Target, the bacterial cobalamin (vitamin B12) biosynthesis protein CbiX: METKKAVLIVSHGSRSKDAVAEFHQVVELVSSRYTSTEVKGAFMELSQPDIPTVVKELSESEVTDIAVIPYFLFMGNHIKLDIPKILEEQKALYPHLNFKFGRPIGFEPLLRDILIKRIEEVESK

Starting minibinder: NPPPMTYDELLERKGEAYEELQATWDLLDEAEERGSSEVPALERRAAALKQAIQALKQAAMDWVAQQ

In silico complex, binder last:
Amino acid sequence: METKKAVLIVSHGSRSKDAVAEFHQVVELVSSRYTSTEVKGAFMELSQPDIPTVVKELSESEVTDIAVIPYFLFMGNHIKLDIPKILEEQKALYPHLNFKFGRPIGFEPLLRDILIKRIEEVESK
Amino acid sequence: NPPPMTYDELLERKGEAYEELQATWDLLDEAEERGSSEVPALERRAAALKQAIQALKQAAMDWVAQQ
Repeated sequence: METKKAVLIVSHGSRSKDAVAEFHQVVELVSSRYTSTEVKGAFMELSQPDIPTVVKELSESEVTDIAVIPYFLFMGNHIKLDIPKILEEQKALYPHLNFKFGRPIGFEPLLRDILIKRIEEVESK
Repeated sequence: NPPPMTYDELLERKGEAYEELQATWDLLDEAEERGSSEVPALERRAAALKQAIQALKQAAMDWVAQQ
């Protein structure tokens, strides 16, 4: 089977429908940058779909390689343990899938420009 | 005792519980907006659904570990 890549962006999840919709907008924005790579969103808690649900869908496709990207500002200890454990279990269930787990947003110089923009929006009112 | 649920059955039941949780939160949002006396009962139902989802997640993990 030839290598076929997908991206799985993971958020915590939220009771707020607006927060869930906003996360999906982020996923769509990232997806628009790719033509041959599927970009999917999943949630850790509270909201559908969760990681096992999306991985099952991908396992039924031609995808072989999944980059798992945590959409978190920082990775807490709970998240550090839970995502890797889920991926180990998914690898055991779907041995043909290869997972790579990326870093959260963390310290990122691009955040400065975002924050300056937000500051300016508040100051212009 | 009946045979254990399959992995796919566990995912299906988990999906159903997530749907019910979202529906419960929709009702809770409405009840909170109008100050309804239903809020505590809806909160308890949402909490119970979250616990059920965690149990289904654990059962799915256990299923994989037994393979």

The site spans the target's loop residues R15, M44 to Q48 and D50, along with its helical residues K17, P52, T53, K56, K85, E89, Q90, A92 and L93. The binder meets it with two helices. Below, target residues are marked as such, and all others are the binder's. Structures and outcomes are computed, not measured, so every statement about binding is a prediction from a modeled interface.

The first variant is W25F/M61A. W25, on helix 1, packs against target R15 and L46, and M61, on helix 2, against target E89. Think of the pair as a predicted upgrade to binding, which makes it the running best. F25 keeps the tryptophan's partners, A61 only grazes target E89, and L21 and K50 now reach target L46. The smaller side chains may let the helices settle closer, though neither edit can be credited alone.

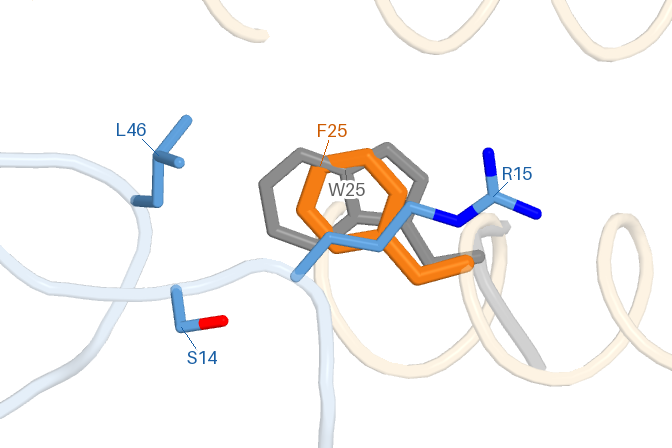
W25F beside target S14, R15 and L46, with the old side chain gray, the new one orange and target residues blue. The close-ups each come from a single predicted structure, whose polar contacts are dashed; the text counts only contacts that most of the models share.

D26N/D29Q/E32Q turns acids on helix 1 into amides. D26 forms a salt bridge with target K17, while D29 and E32 pair with target R15. With these edits in place, predicted binding is far weaker than for the running best. The variant has no reliable pose. Amides can hydrogen bond but carry no charge, so this basic patch probably needs an acidic partner.

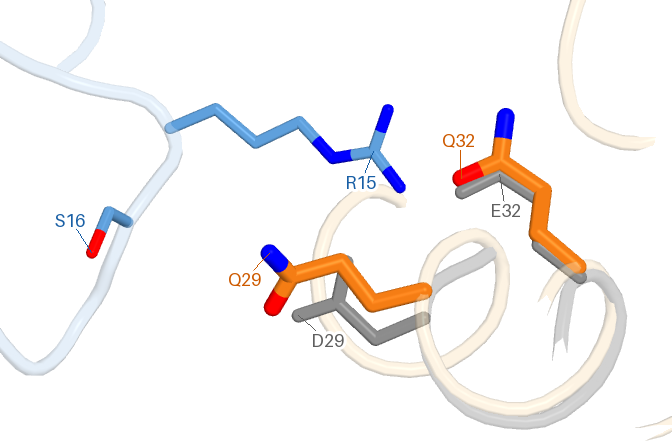
E32Q and D29Q near target R15 and S16, with the variant laid onto the earlier pose.

E19Q/L28K edits helix 1, where E19 brushes target Q48 and L28 packs on target R15. When you put these into the binder, modeled affinity falls. Q19 stays marginal, and K28 sets a positive charge beside the arginine. Q22 gains contacts with target R15 and K17, but the E32 salt bridge, the Y18 hydrogen bond to target D50 and the K50 packing all go. Repulsion is a plausible contributor.

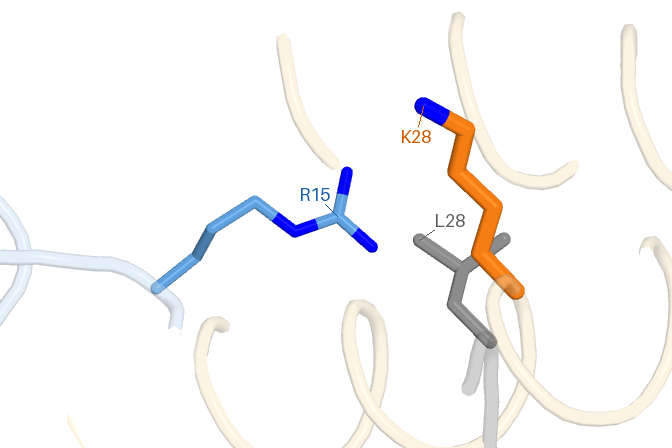
L28K next to target R15.

Y7T replaces a helix 1 tyrosine that hydrogen bonds to target Q90 and packs on target L93. The edit likely makes a looser binder than the running best. T7 merely skims target K56, and although Q22 picks up target K17, K57 loses a salt bridge to target E45. Threonine seems too short to do either of the tyrosine's jobs.

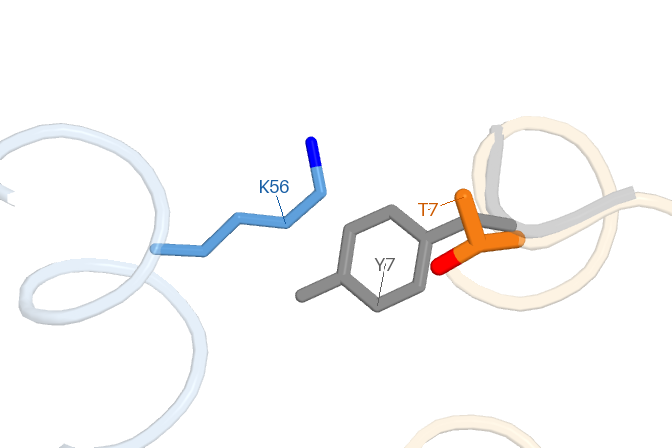
Y7T and target K56, with the old binder laid onto the new pose.

Y7N/K50F changes the same tyrosine along with K50, which lies against target L46 from helix 2. With both in place, predicted binding falls steeply. No pose is trustworthy enough to read contacts from. Asparagine lacks the ring and reach of tyrosine, which fits the Y7T result, but the bulky F50 may share the blame.

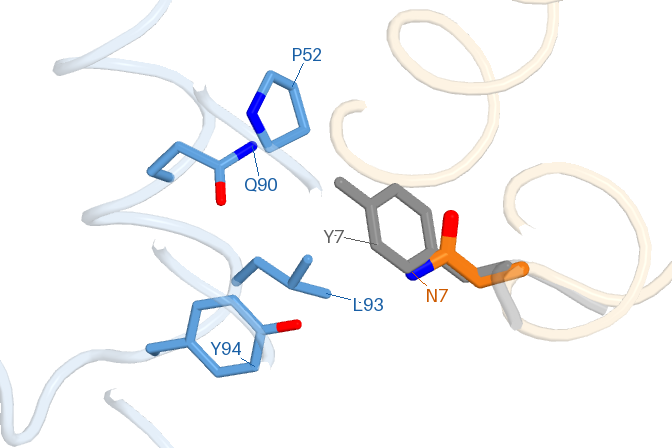
Y7N laid onto the earlier pose, among target P52, Q90, L93 and Y94.

In L11R/A61Q, the helix 1 leucine being replaced rests on target K56, and the alanine is barely within reach of target E89. Think of this variant as a predicted downgrade. R11 hydrogen bonds to target Y94 and Q61 to target K85, but R11 also crowds the like charge of target K56. Y18 loses its packing on target S47 and its hydrogen bond to target D50. Those costs apparently outweigh the new bonds.

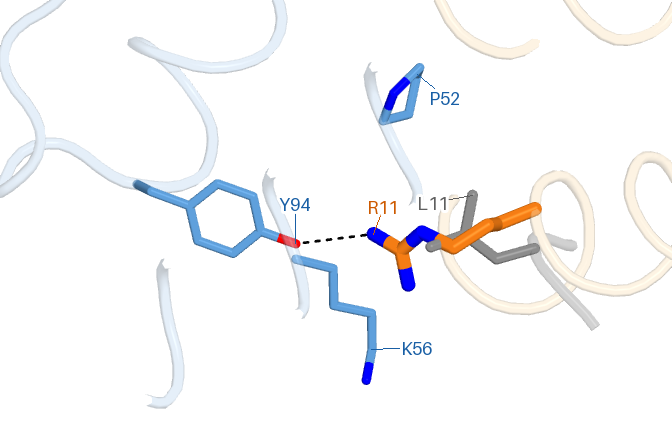
L11R with target P52, K56 and Y94.

Y18L/D29Y/V64A spans the interface. Y18 covers target L46, S47, Q48 and D50 and hydrogen bonds to the last, D29 pairs with target R15, and V64 sits against the target helix bearing L93. With these edits, binding is expected to be much weaker than for the running best. The model finds no convincing pose. Removing a broad ring, a charge and some nonpolar bulk together may leave too little to locate the binder.

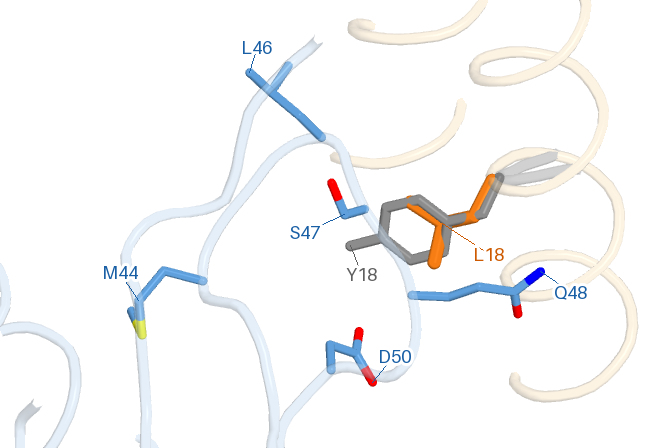
Y18L laid onto the earlier pose, by target M44, L46, S47, Q48 and D50.

K14R/L21Q/L28T stays on helix 1. K14 forms a salt bridge with target D50, L21 packs on target L46, and L28 on target R15. When you make these edits, computed affinity drops sharply. R14 keeps the bridge, but Q21 and T28 hardly reach their partners. The Y18 hydrogen bond, E32 salt bridge and K50 packing are also lost. The leucines probably supply nonpolar cover that these polar replacements cannot.

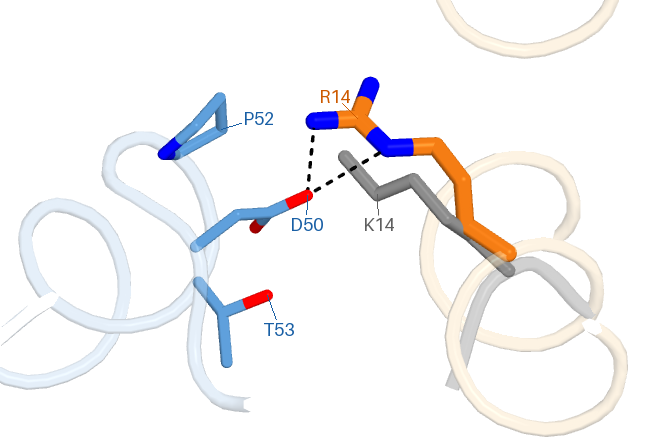
K14R with target D50, P52 and T53.

P4T/L10M/A60Q edits the N-terminal loop, helix 1 and helix 2, at positions with no lasting target contact. It likely makes a tighter binder, and all three edits join the running best. The new side chains stay off the target too, but L11 now also packs on target P52 and T53. A small shift in how the helices sit is possible, though the contacts do not reveal which edit matters.

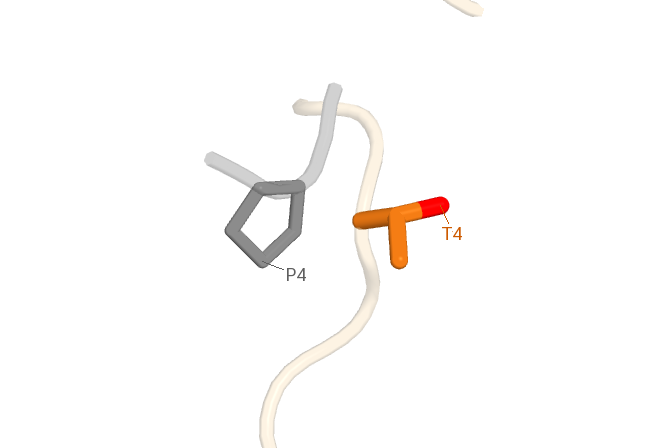
P4T, with no target residue close enough to draw.

L28Y puts a ring in place of the leucine lying against target R15. With it in place, predicted binding falls. Y28 makes only glancing contact with the arginine, and both the E32 salt bridge and the K50 packing on target L46 disappear. As with lysine and threonine here, the neighboring bridge is lost, suggesting that leucine's shape helps hold the arginine in position.

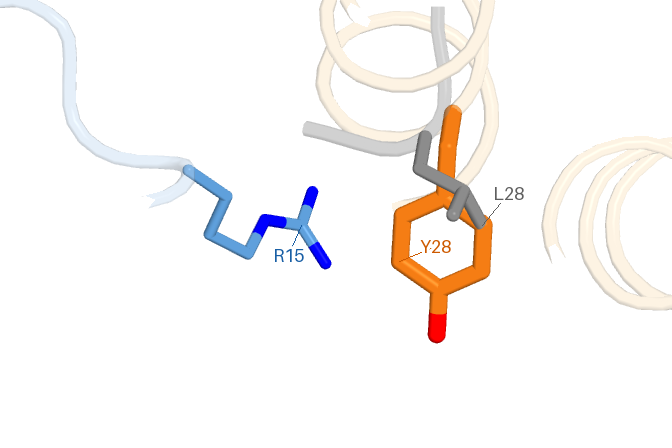
L28Y next to target R15.

L11M/Q60F changes L11, which packs on target P52, T53 and K56, and Q60, which has no stable contact. Think of it as a large predicted downgrade. M11 keeps target P52 and T53 but lets go of target K56, while F60 gains packing on target L93. These modest changes do not explain so large a drop.

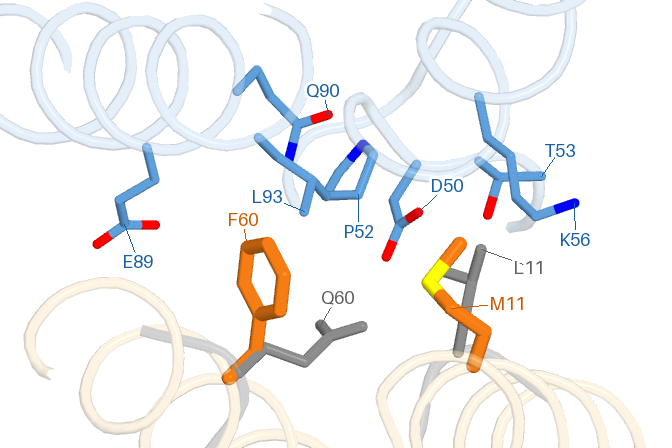
L11M and Q60F with target D50, P52, T53, K56, E89, Q90 and L93.

D8E/K14R lengthens charged side chains on helix 1. D8 is only in faint contact with target K56, and K14 pairs with target D50. With these edits, modeled binding is weaker than for the running best. Yet E8 gains packing and a salt bridge with target K56, and R14 retains its bridge. The contacts offer no reason for the loss, and they show that an added salt bridge need not mean a better prediction.

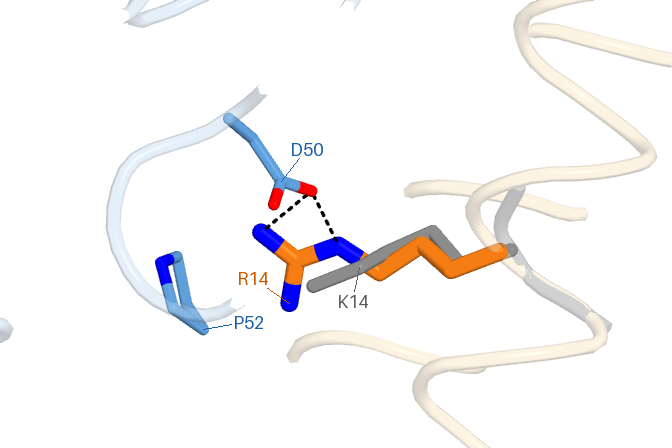
K14R with target D50 and P52.

In L21I/D29T/K57I, L21 packs on target L46 and D29 pairs with target R15. K57, on helix 2, hydrogen bonds to the backbone of target M44 and forms a salt bridge with target E45. When you put these edits in, predicted affinity falls. I21 nearly loses its partner, T29 trades the salt bridge for a hydrogen bond, and I57 holds no steady contact. Each replacement appears to offer less reach or less charge than its spot calls for.

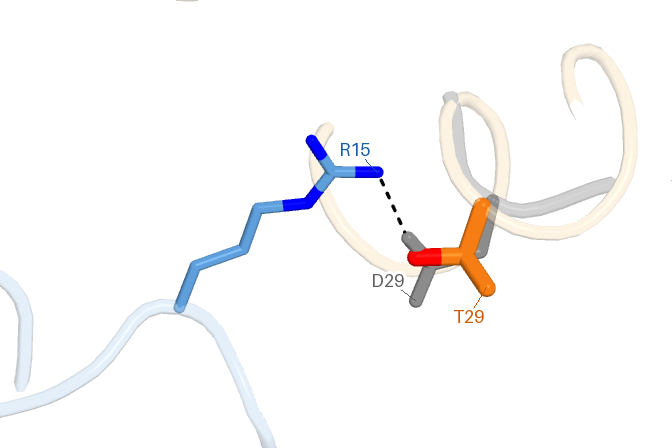
D29T next to target R15.

F25I removes the ring that lies against target R15 and L46. It likely makes a far looser binder than the running best. I25 keeps only the arginine, and K50 also comes off target L46. Since tryptophan and phenylalanine both span the gap between these target residues, a broad aromatic face seems to matter more than hydrophobicity alone.

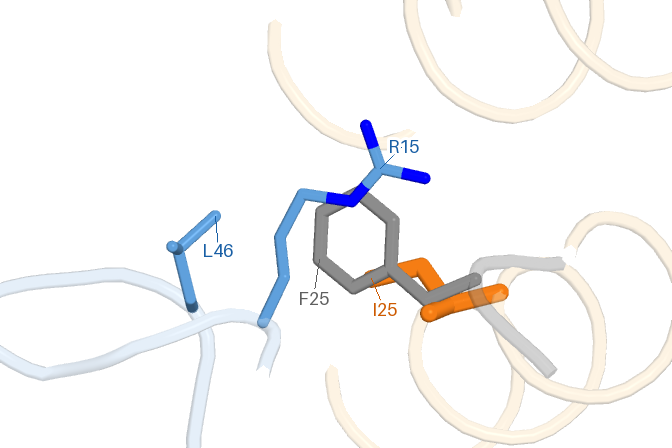
F25I with target R15 and L46.

Y7D/D26A changes the tyrosine that meets target Q90 and L93 and the aspartate paired with target K17. With these in place, expected binding falls a long way. No dependable pose emerges. Short, charged aspartate is probably a poor partner for target L93, and alanine cannot form a salt bridge, but the two effects cannot be separated.

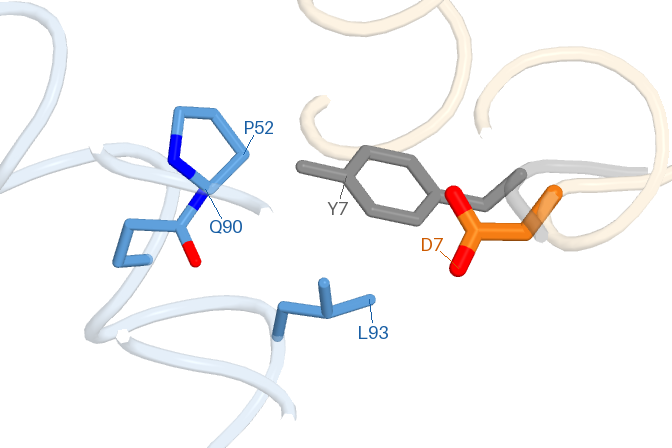
Y7D laid onto the earlier pose, near target P52, Q90 and L93.

A61I enlarges the helix 2 residue that just grazes target E89. Think of it as a downgrade in predicted binding. I61 packs on that glutamate, and E19 gains a hydrogen bond to target Q48, so lost contacts are not the explanation. Methionine and glutamine here also belong to designs predicted to be weaker than their alanine counterparts, hinting that bulk is unwelcome, though only this variant isolates the position.

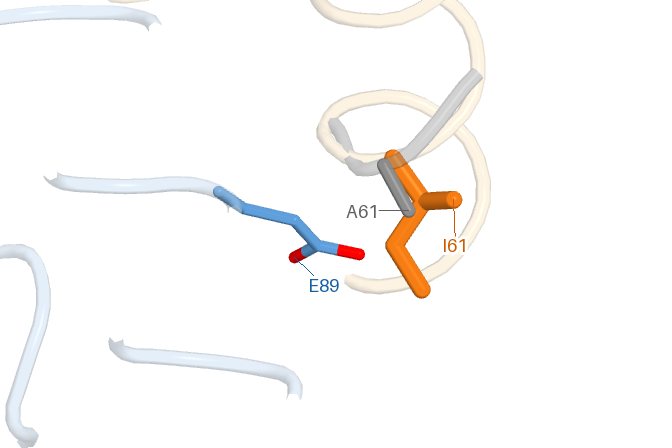
A61I next to target E89.

L11Q places an amide where leucine packs on target P52, T53 and K56. With it in place, predicted binding is stronger than for the running best, and the edit is kept. Q11 hydrogen bonds to target D50 and T53, while Y18 gives up target S47 and W63 gives up target L93. Glutamine probably suits this polar spot because it makes bonds that leucine and methionine cannot, without bringing arginine's charge near target K56.

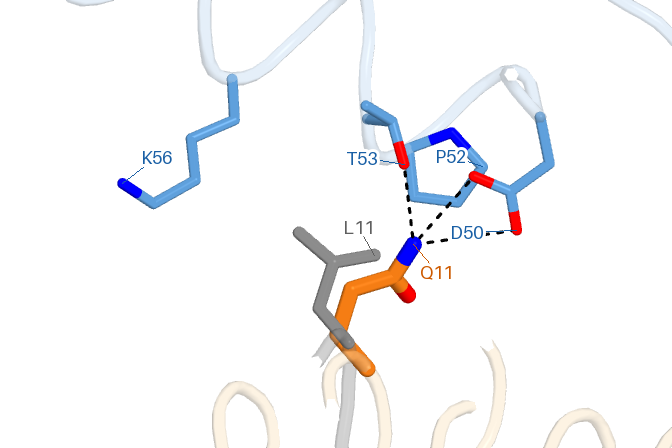
L11Q with target D50, P52, T53 and K56.

The overall best design carries P4T/L10M/L11Q/W25F/A60Q/M61A. It is predicted to bind far better than the start, and its interface is modeled with confidence.

Final sequence: NPPTMTYDEMQERKGEAYEELQATFDLLDEAEERGSSEVPALERRAAALKQAIQALKQAQADWVAQQ

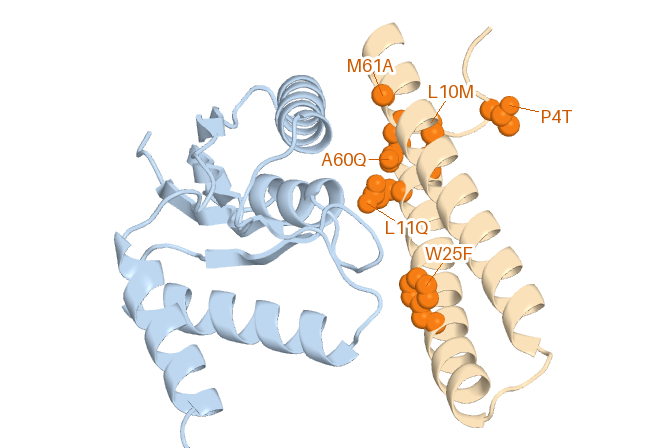
The final complex, with the target pale blue, the binder pale orange and side chains that differ from the start as orange spheres.

Against this target, the predictions favor an aromatic residue at 25 spanning target R15 and L46, flanked by leucines at 21 and 28, with K50 also against target L46. They favor acids at 26, 29 and 32 facing target K17 and R15. Around target D50, the preferred set is glutamine at 11, lysine at 14 and tyrosine at 18. Tyrosine at 7 serves target Q90 and L93, with V64 alongside, while Q54 and K57 engage target E45. The evidence is most direct for positions 7, 11, 25, 28 and 61, where edits are tested singly.

The predictions argue against shortening Y7, removing the ring at 25, replacing L28, neutralizing the acidic patch or adding bulk at 61. Positive charge close to target R15 or K56 also appears in weaker designs. A new contact is not enough on its own, as several variants gain one and still lose predicted affinity.